# Reading a nanobody interface with HslJ

A loop methionine, surrounded by binder side chains, was the most distinctive residue of this site on the *Escherichia coli* heat shock protein HslJ. The binder was a 116-residue nanobody.

Target sequence: MKKVAAFVALSLLMAGCVSNDKIAVTPEQLQHHRFVLESVNGKPVTSDKNPPEISFGEKMMISGSMCNRFSGEGKLSNGELTAKGLAMTRMMCANPQLNELDNTISEMLKEGAQVDLTANQLTLATAKQTLTYKLADLMN

Starting nanobody: QLQLVESGGGLVQAGGSLRLSCTASGSAVIMGWFRQGPGKEREFVAYIDLNDGSTYYADSVKGRFTISRDNAKNTLYLQMNSLKSEDTAVYYCAALPSYEDNRAVWGKGTRVTVSS

In silico complex, binder last:
């Protein structure tokens, strides 16, 4: 009686754990890595000299660039990344896509972006926008 | 040496229109408009390439705003139609003197307030 109930409960827990392949990303998985932007909503980014990037430091400090360099304190909770009040430099790019991407990253992180991480790909997504990054070579 | 002076800001009702002007005292290859709303970071609005006339607009203003330039007067315009409360901001003129350097020259800004 009790042993049968324990087996059923354990089976449900194991099934839950197995089906939870998309466990929320942790700060340790993000920190001290550099990610380079590949695409926006599936469309490739066309920046040759200084490709947009994002990285995460201690206490989830965010740094990166689109047109401008940005930085701020990030919070990662249940797979959602937020950063209120990203500080940005005051440049304008000849590539208009990069100017728009400054708007995009600021808005996404202010509202909160879902984070997905595979072996070599980072995805930041909201209802409006999806940014896909690749893991960059850390030896650089 | 390149200097930018904006004008045309003011108070306007939602649904209304306003035209901003920016006069440049020198040459540039690109000019544009940015804005900073209350509690927000500065955001890109629109630009024009002064050599080929191509324009680009942020998604939030497409179909409502038009950027243009009078070459003879060295003046950039932003025609803003169908204004919304979310368009309330200080609007900044910006210019790139060359394509190879992202250090823009900035104006002091002109305030636009859209009331409902």
């Amino acid at each position: 009686m009790k042993k049968v109930a324990a087996f059923v409960a354990l089976s449900l827990l194991m099934a839950g754990c197995v089906s939870n392949d998309k466990i929320a990303v942790t700060p340790e998985q993000l920190q001290h890595h550099r990610f380079v932007l590949e695409s926006v909503n599936g469309k490739p980014v066309t920046s040759d000299k200084n490709p947009p990037e994002i990285s995460f430091g201690e206490k989830m400090m965010i740094s990166g660039s689109m047109c401008n360099r940005f930085s701020g304190e990030g919070k990662l909770s249940n797979g959602e990344l937020t950063a209120k009040g990203l500080a940005m430099t005051r440049m304008m790019c000849a590539n208009p896509q990069l100017n728009e991407l400054d708007n995009t990253i600021s808005e996404m992180l202010k509202e909160g972006a879902q984070v997905d991480l595979t072996a070599n790909q980072l995805t930041l997504a909201t209802a409006k926008q999806t940014l896909t990054y690749k893991l960059a070579d850390l030896m650089n | 040496q390149l200097q930018l002076v904006e004008s045309g800001g003011g108070l306007v009702q939602a649904g209304g229109s306003l035209r901003l002007s920016c006069t440049a005292s020198g040459s540039a290859v690109i000019m544009g408009w940015f804005r900073q709303g209350p509690g927000k970071e500065r955001e890109f609005v629109a630009y024009i390439d002064l050599n080929d006339g191509s324009t680009y607009y942020a998604d939030s203003v497409k179909g409502r705003f038009t950027i243009s330039r009078d070459n003879a007067k060295n003046t950039l315009y932003l025609q803003m139609n169908s204004l919304k409360s979310e368009d309330t901001a200080v609007y900044y003129c910006a210019a790139l003197p060359s394509y190879e350097d992202n250090r823009a020259v900035w104006g002091k800004g002109t305030r636009v307030t859209v009331s409902s």

All structures and binding outcomes here were predicted by computer, not measured. Residues are numbered sequentially along each chain, without an antibody numbering scheme.

In the starting model, that methionine, target M92, lay against binder F34, A94, L96, N102 and A104. Binder I30, Y47 and L96 met target A94, binder Y47 and Y56 touched target P96, and binder W106 held target R90. Each variant was compared with its parent, the best design up to that point.

## 1. D49N+R103D

Engineered into the starting nanobody, D49N+R103D tightened predicted binding. Neither binder position had a stable contact with the target before or after, so contacts did not explain the gain. One mutation removed a negative charge and the other reversed a positive one, but their effects were not separated. Both were carried forward.

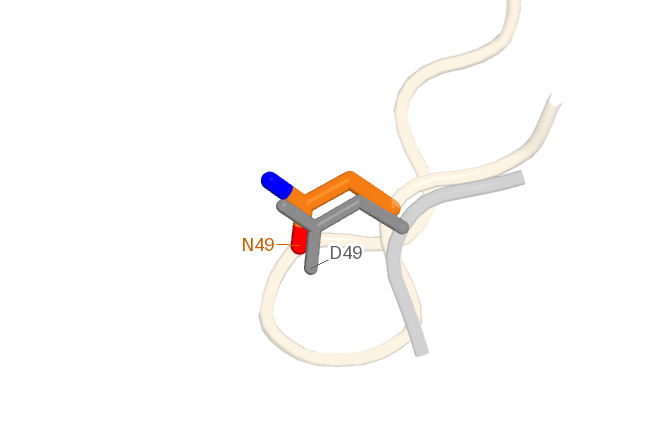
D49N, with the old side chain in gray and the new in orange; target residues, blue in close-ups, are too distant to appear. These views use one predicted model apiece and draw its polar contacts as dashes; only those that persist from model to model count as bonds in the text.

## 2. Y56I+N102L

The Y56I+N102L variant was predicted to bind far less strongly. In the parent, binder Y56 rested against target P96 and E100, while binder N102 lay along target M91, M92 and C93, with a backbone-to-backbone hydrogen bond to M92. With both replaced by aliphatic residues, the nanobody could not be placed reliably, and neither mutation could be singled out.

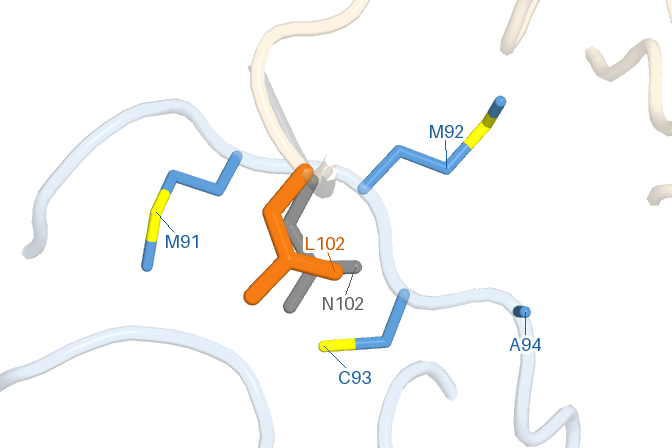
N102L beside target M91, M92, C93 and A94.

## 3. A94Y+N102T

With A94Y+N102T in place, modelled binding was much worse. The nanobody adopted a different pose: binder Y94 touched target A94 and hydrogen-bonded to its backbone, while binder T102 moved to target T46 and L98. Both positions had left target M92. A tyrosine may have been too large for the space alanine occupied, although the paired mutation left that uncertain.

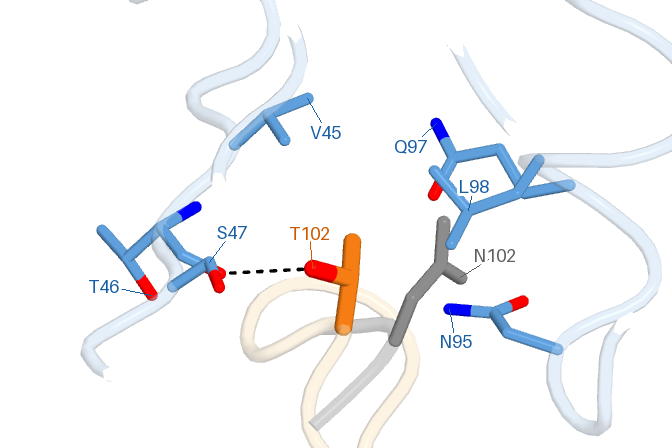
N102T, with the old binder overlaid on the new pose, near target T46, N95, Q97 and L98.

## 4. L96G+E100D

Modelled with the target, L96G+E100D appeared to be a far weaker binder. Binder L96 had covered target M92, C93 and A94, whereas binder E100 had no lasting contact. No dependable pose emerged. Loss of leucine's hydrophobic surface was a plausible cause, though shortening the acidic side chain could also have contributed.

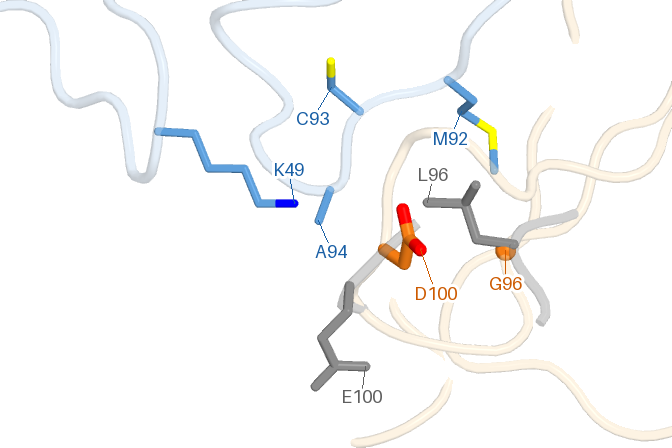
L96G+E100D with target K49, M92, C93 and A94.

## 5. N102Y

Placed in the parent, N102Y shifted predicted binding slightly for the worse. The tyrosine kept the backbone hydrogen bond to target M92 and still touched M91 and C93, but no longer packed against M92. Elsewhere, binder R42 left target R90, binder E41 reached target G85, and target M92 traded binder A94 for Y47.

A main-chain hydrogen bond needs no particular side chain, which may explain the small cost. The parent was retained.

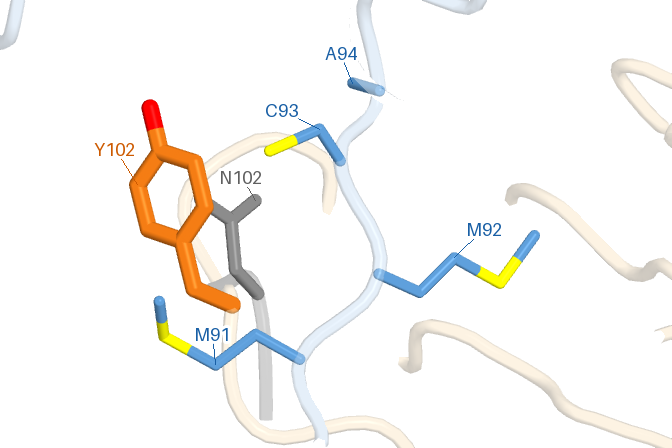
N102Y alongside target M91, M92, C93 and A94.

## 6. L96W+Y99W

For L96W+Y99W, computed affinity was far below the parent's. Binder L96 had fitted against target M92, C93 and A94, and binder Y99 had only grazed target A94. With two tryptophans, the model found no convincing arrangement. The large rings may have crowded the target loop, but their separate roles were unknown.

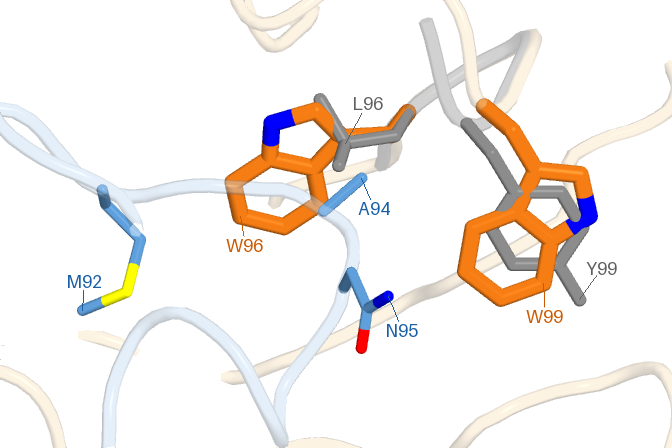
L96W+Y99W, with the old binder overlaid on the new pose, near target M92, A94 and N95.

## 7. I30L+N102Y

Introducing I30L+N102Y greatly loosened predicted binding. Binder L30 still touched target A94, and binder Y102 behaved as in variant 5. Among other shifts, binder Y47 lost its packing against target A94, binder Y56 left target E100, and binder K40 approached the like-charged target K110.

Because N102Y alone had cost little in the same parent, the comparison implicated I30L, at least in this combination. Leucine and isoleucine are equal in size but branch differently, so shape probably mattered.

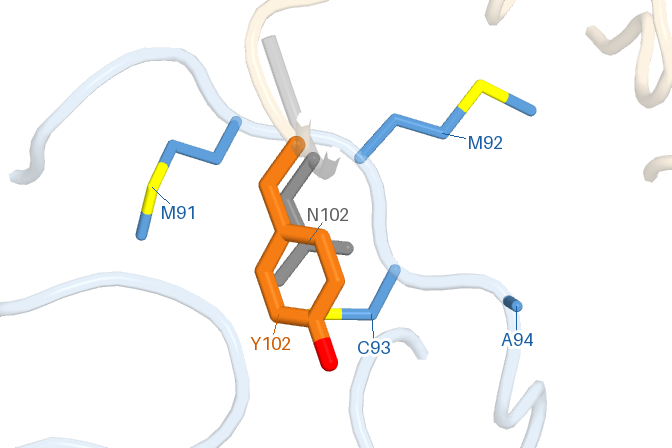
The N102Y mutation of this pair, with target M91, M92, C93 and A94.

## 8. A94F

The A94F variant was expected, from its model, to bind much less strongly. Binder A94 had touched target M92 with only a methyl side chain, and phenylalanine left the complex without a trustworthy pose. This single mutation supported the inference from variant 3 that an aromatic ring did not fit here.

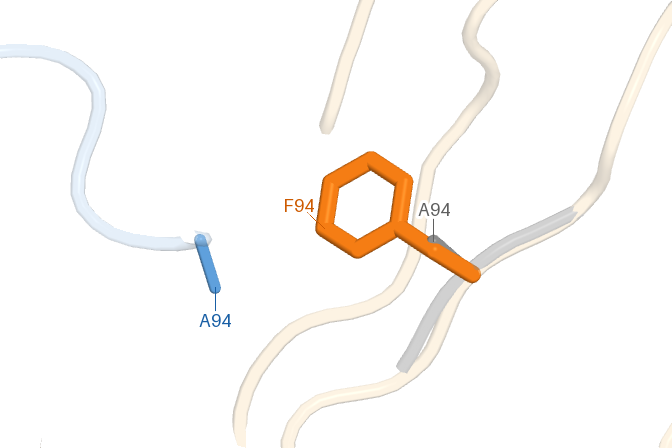
Binder A94F, with the old binder overlaid on the new pose, beside target A94.

## 9. P97K

With P97K in place, the nanobody was predicted to bind slightly better. Neither proline nor lysine made a persistent target contact, so the interface offered no direct explanation. Removing proline's backbone constraint next to binder L96 may have helped the loop settle. P97K joined the parent.

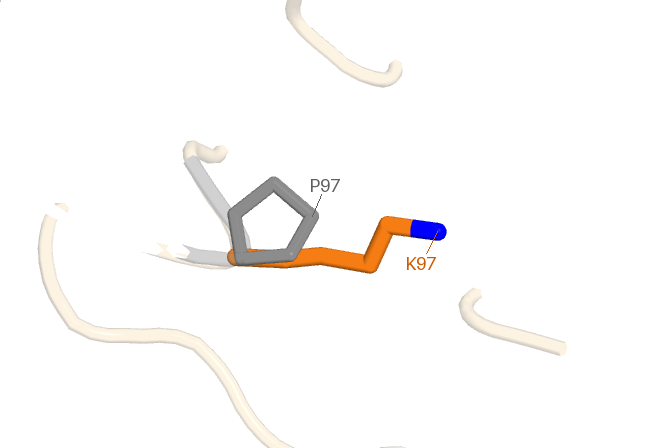
P97K, with no target residue near enough to be drawn.

## 10. L96V

In the modelled complex, L96V emerged as a far weaker binder. In this parent, binder L96 touched target M92 and A94, but valine reached only M92. Binder E41 rearranged around target G85 and L86, and binder Y56 gained a hydrogen bond to target E100, without making up the loss. Valine is hydrophobic, but it is shorter and branches closer to the backbone, which probably suited this spot poorly.

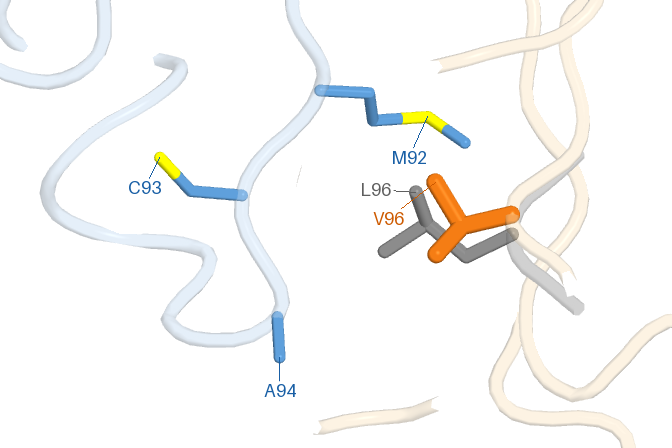
L96V facing target M92, C93 and A94.

## 11. L96G

L96G, when placed in the parent, shifted computed binding unfavorably. Glycine lost target A94 and scarcely reached M92, while binder Y56 gained contact with target Q97 and a hydrogen bond to target E100.

Removing the side chain cost less than substituting valine, so lost surface could not be the whole explanation. Glycine's flexibility may have allowed an adjustment that valine's branching hindered. Leucine stayed.

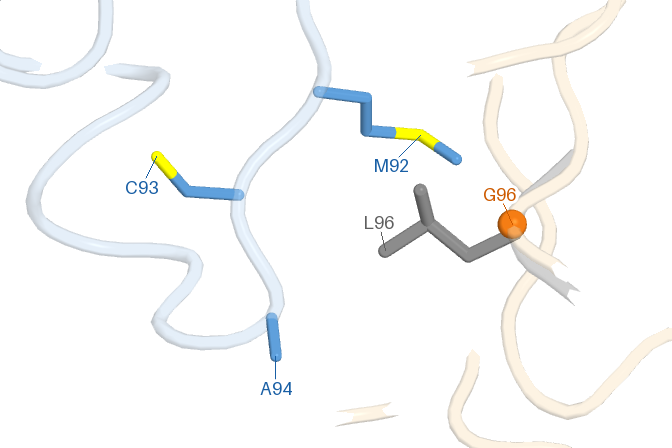
L96G facing target M92, C93 and A94.

## 12. I30K+L96M

The predicted affinity of I30K+L96M was much lower than the parent's. Locally, the contacts looked sound: binder M96 spanned target M92, C93 and A94, and binder K30 touched target A94 and hydrogen-bonded to its backbone. However, binder A94 lost target M92, binder D59 lost its backbone hydrogen bond to target E100, and binder E43 approached the like-charged target E107.

Putting a charge against a nonpolar patch may have been costly, but neither mutation was tested alone.

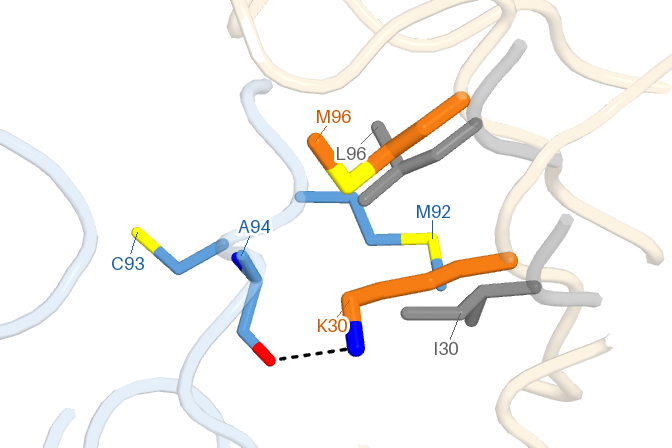
I30K+L96M around target M92, C93 and A94.

## 13. Y47H

Built into the parent, Y47H tightened modelled binding. Tyrosine had touched target A94 and P96 and hydrogen-bonded to the backbone of target A94. The smaller histidine kept only P96. Binder A94 also lost target M92, while binder Y56 gained a hydrogen bond to target E100.

A smaller ring may have let this face sit better against the target helix. The new hydrogen bond was not a sufficient explanation, since it had also appeared in variants 10 and 11. Y47H was carried forward.

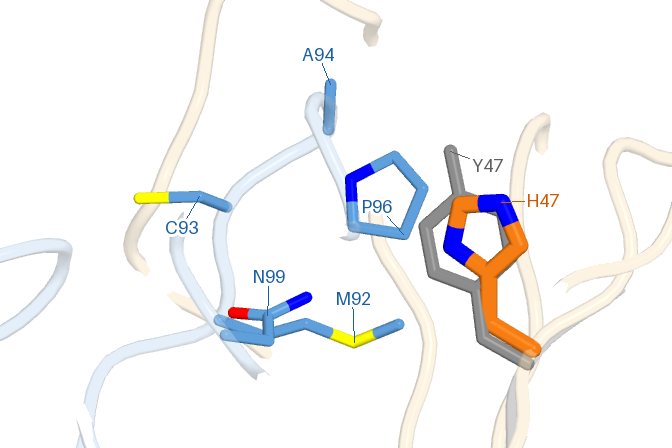
Y47H among target M92, C93, A94, P96 and N99.

## 14. Y56L

The Y56L variant bound less strongly in the prediction. Leucine kept contact with target P96 but lost both the packing and the hydrogen bond with target E100. Binder I30 also left target A94, and a new salt bridge between binder E41 and target K110 did not compensate. Position 56 seemed to need more than hydrophobic surface.

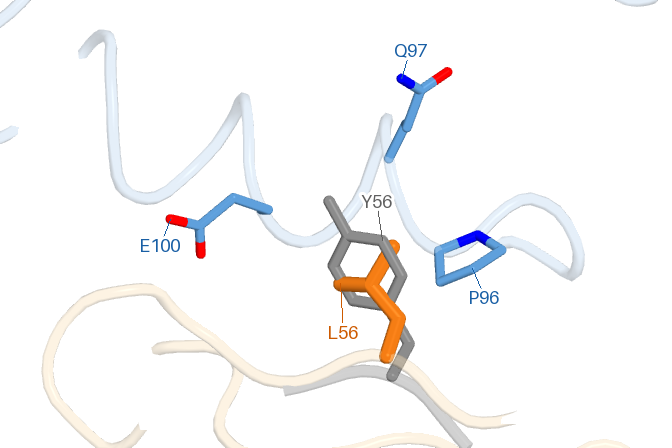
Y56L beside target P96, Q97 and E100.

## 15. N102I

With N102I in place, predicted binding was about the same. Isoleucine gave up packing against target M92 and C93 but kept M91 and the backbone hydrogen bond to M92. Binder E41 gained a hydrogen bond to target S106. As with N102Y, the backbone pairing appeared to matter more than the side chain. The parent kept asparagine.

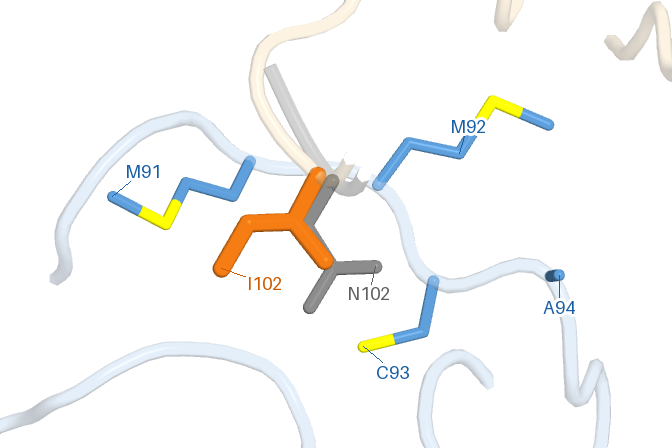
N102I alongside target M91, M92, C93 and A94.

## 16. Y56H

Modelled in the complex, Y56H seemed about equal to its parent as a binder. Histidine kept target P96 and the hydrogen bond to target E100, and packed against target Q97 instead of E100. Binder H47 reached target M92, and binder E41 formed polar contacts with target G85 and K110. The contrast with leucine suggested that a ring able to hydrogen-bond suited this position. The mutation was not adopted.

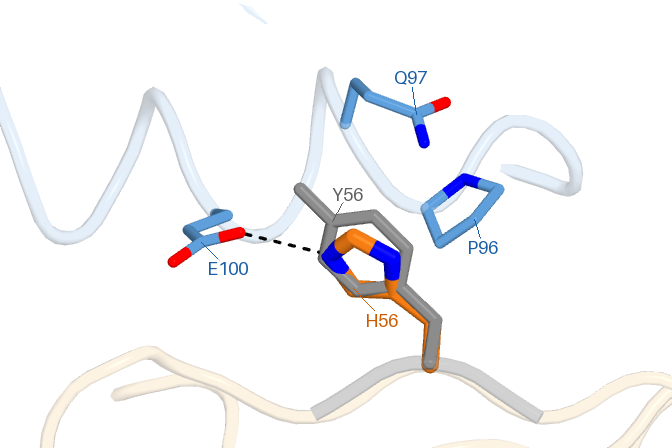
Y56H beside target P96, Q97 and E100.

## The resulting design and what HslJ favored

The best design was variant 13, carrying Y47H+D49N+P97K+R103D. It was predicted to bind far better than the starting nanobody, with a confidently modelled interface.

Final sequence: QLQLVESGGGLVQAGGSLRLSCTASGSAVIMGWFRQGPGKEREFVAHINLNDGSTYYADSVKGRFTISRDNAKNTLYLQMNSLKSEDTAVYYCAALKSYEDNDAVWGKGTRVTVSS

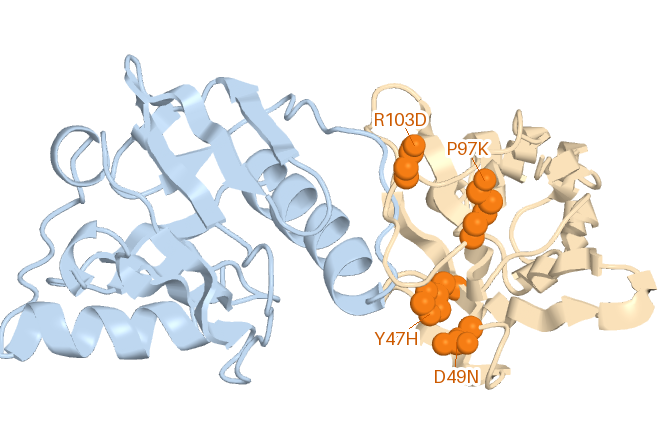
The final complex, with the target in pale blue, the binder in pale orange and the side chains that differ from the start as orange spheres.

The predictions favored a close nonpolar fit around target M92, C93 and A94, supplied by a small alanine at binder position 94, leucine at 96 and probably isoleucine at 30. Binder position 102 paired with the backbone of target M92 and accepted asparagine or isoleucine. Against the target helix, the models preferred histidine at binder position 47 and a hydrogen-bonding ring, tyrosine or histidine, at 56. They also favored P97K and the D49N+R103D pair, for reasons the contacts did not reveal.

Binder F34 and A104 at target M92, binder R42 and W106 at target R90, and binder F44 and D59 along the helix completed the interface, but their preferences were untested.

The predictions argued against an aromatic ring at binder position 94, a shorter side chain at 96 and a purely aliphatic one at 56. With less certainty, because the mutations came in pairs, they also disfavored leucine or lysine at 30 and tryptophans at 96 and 99.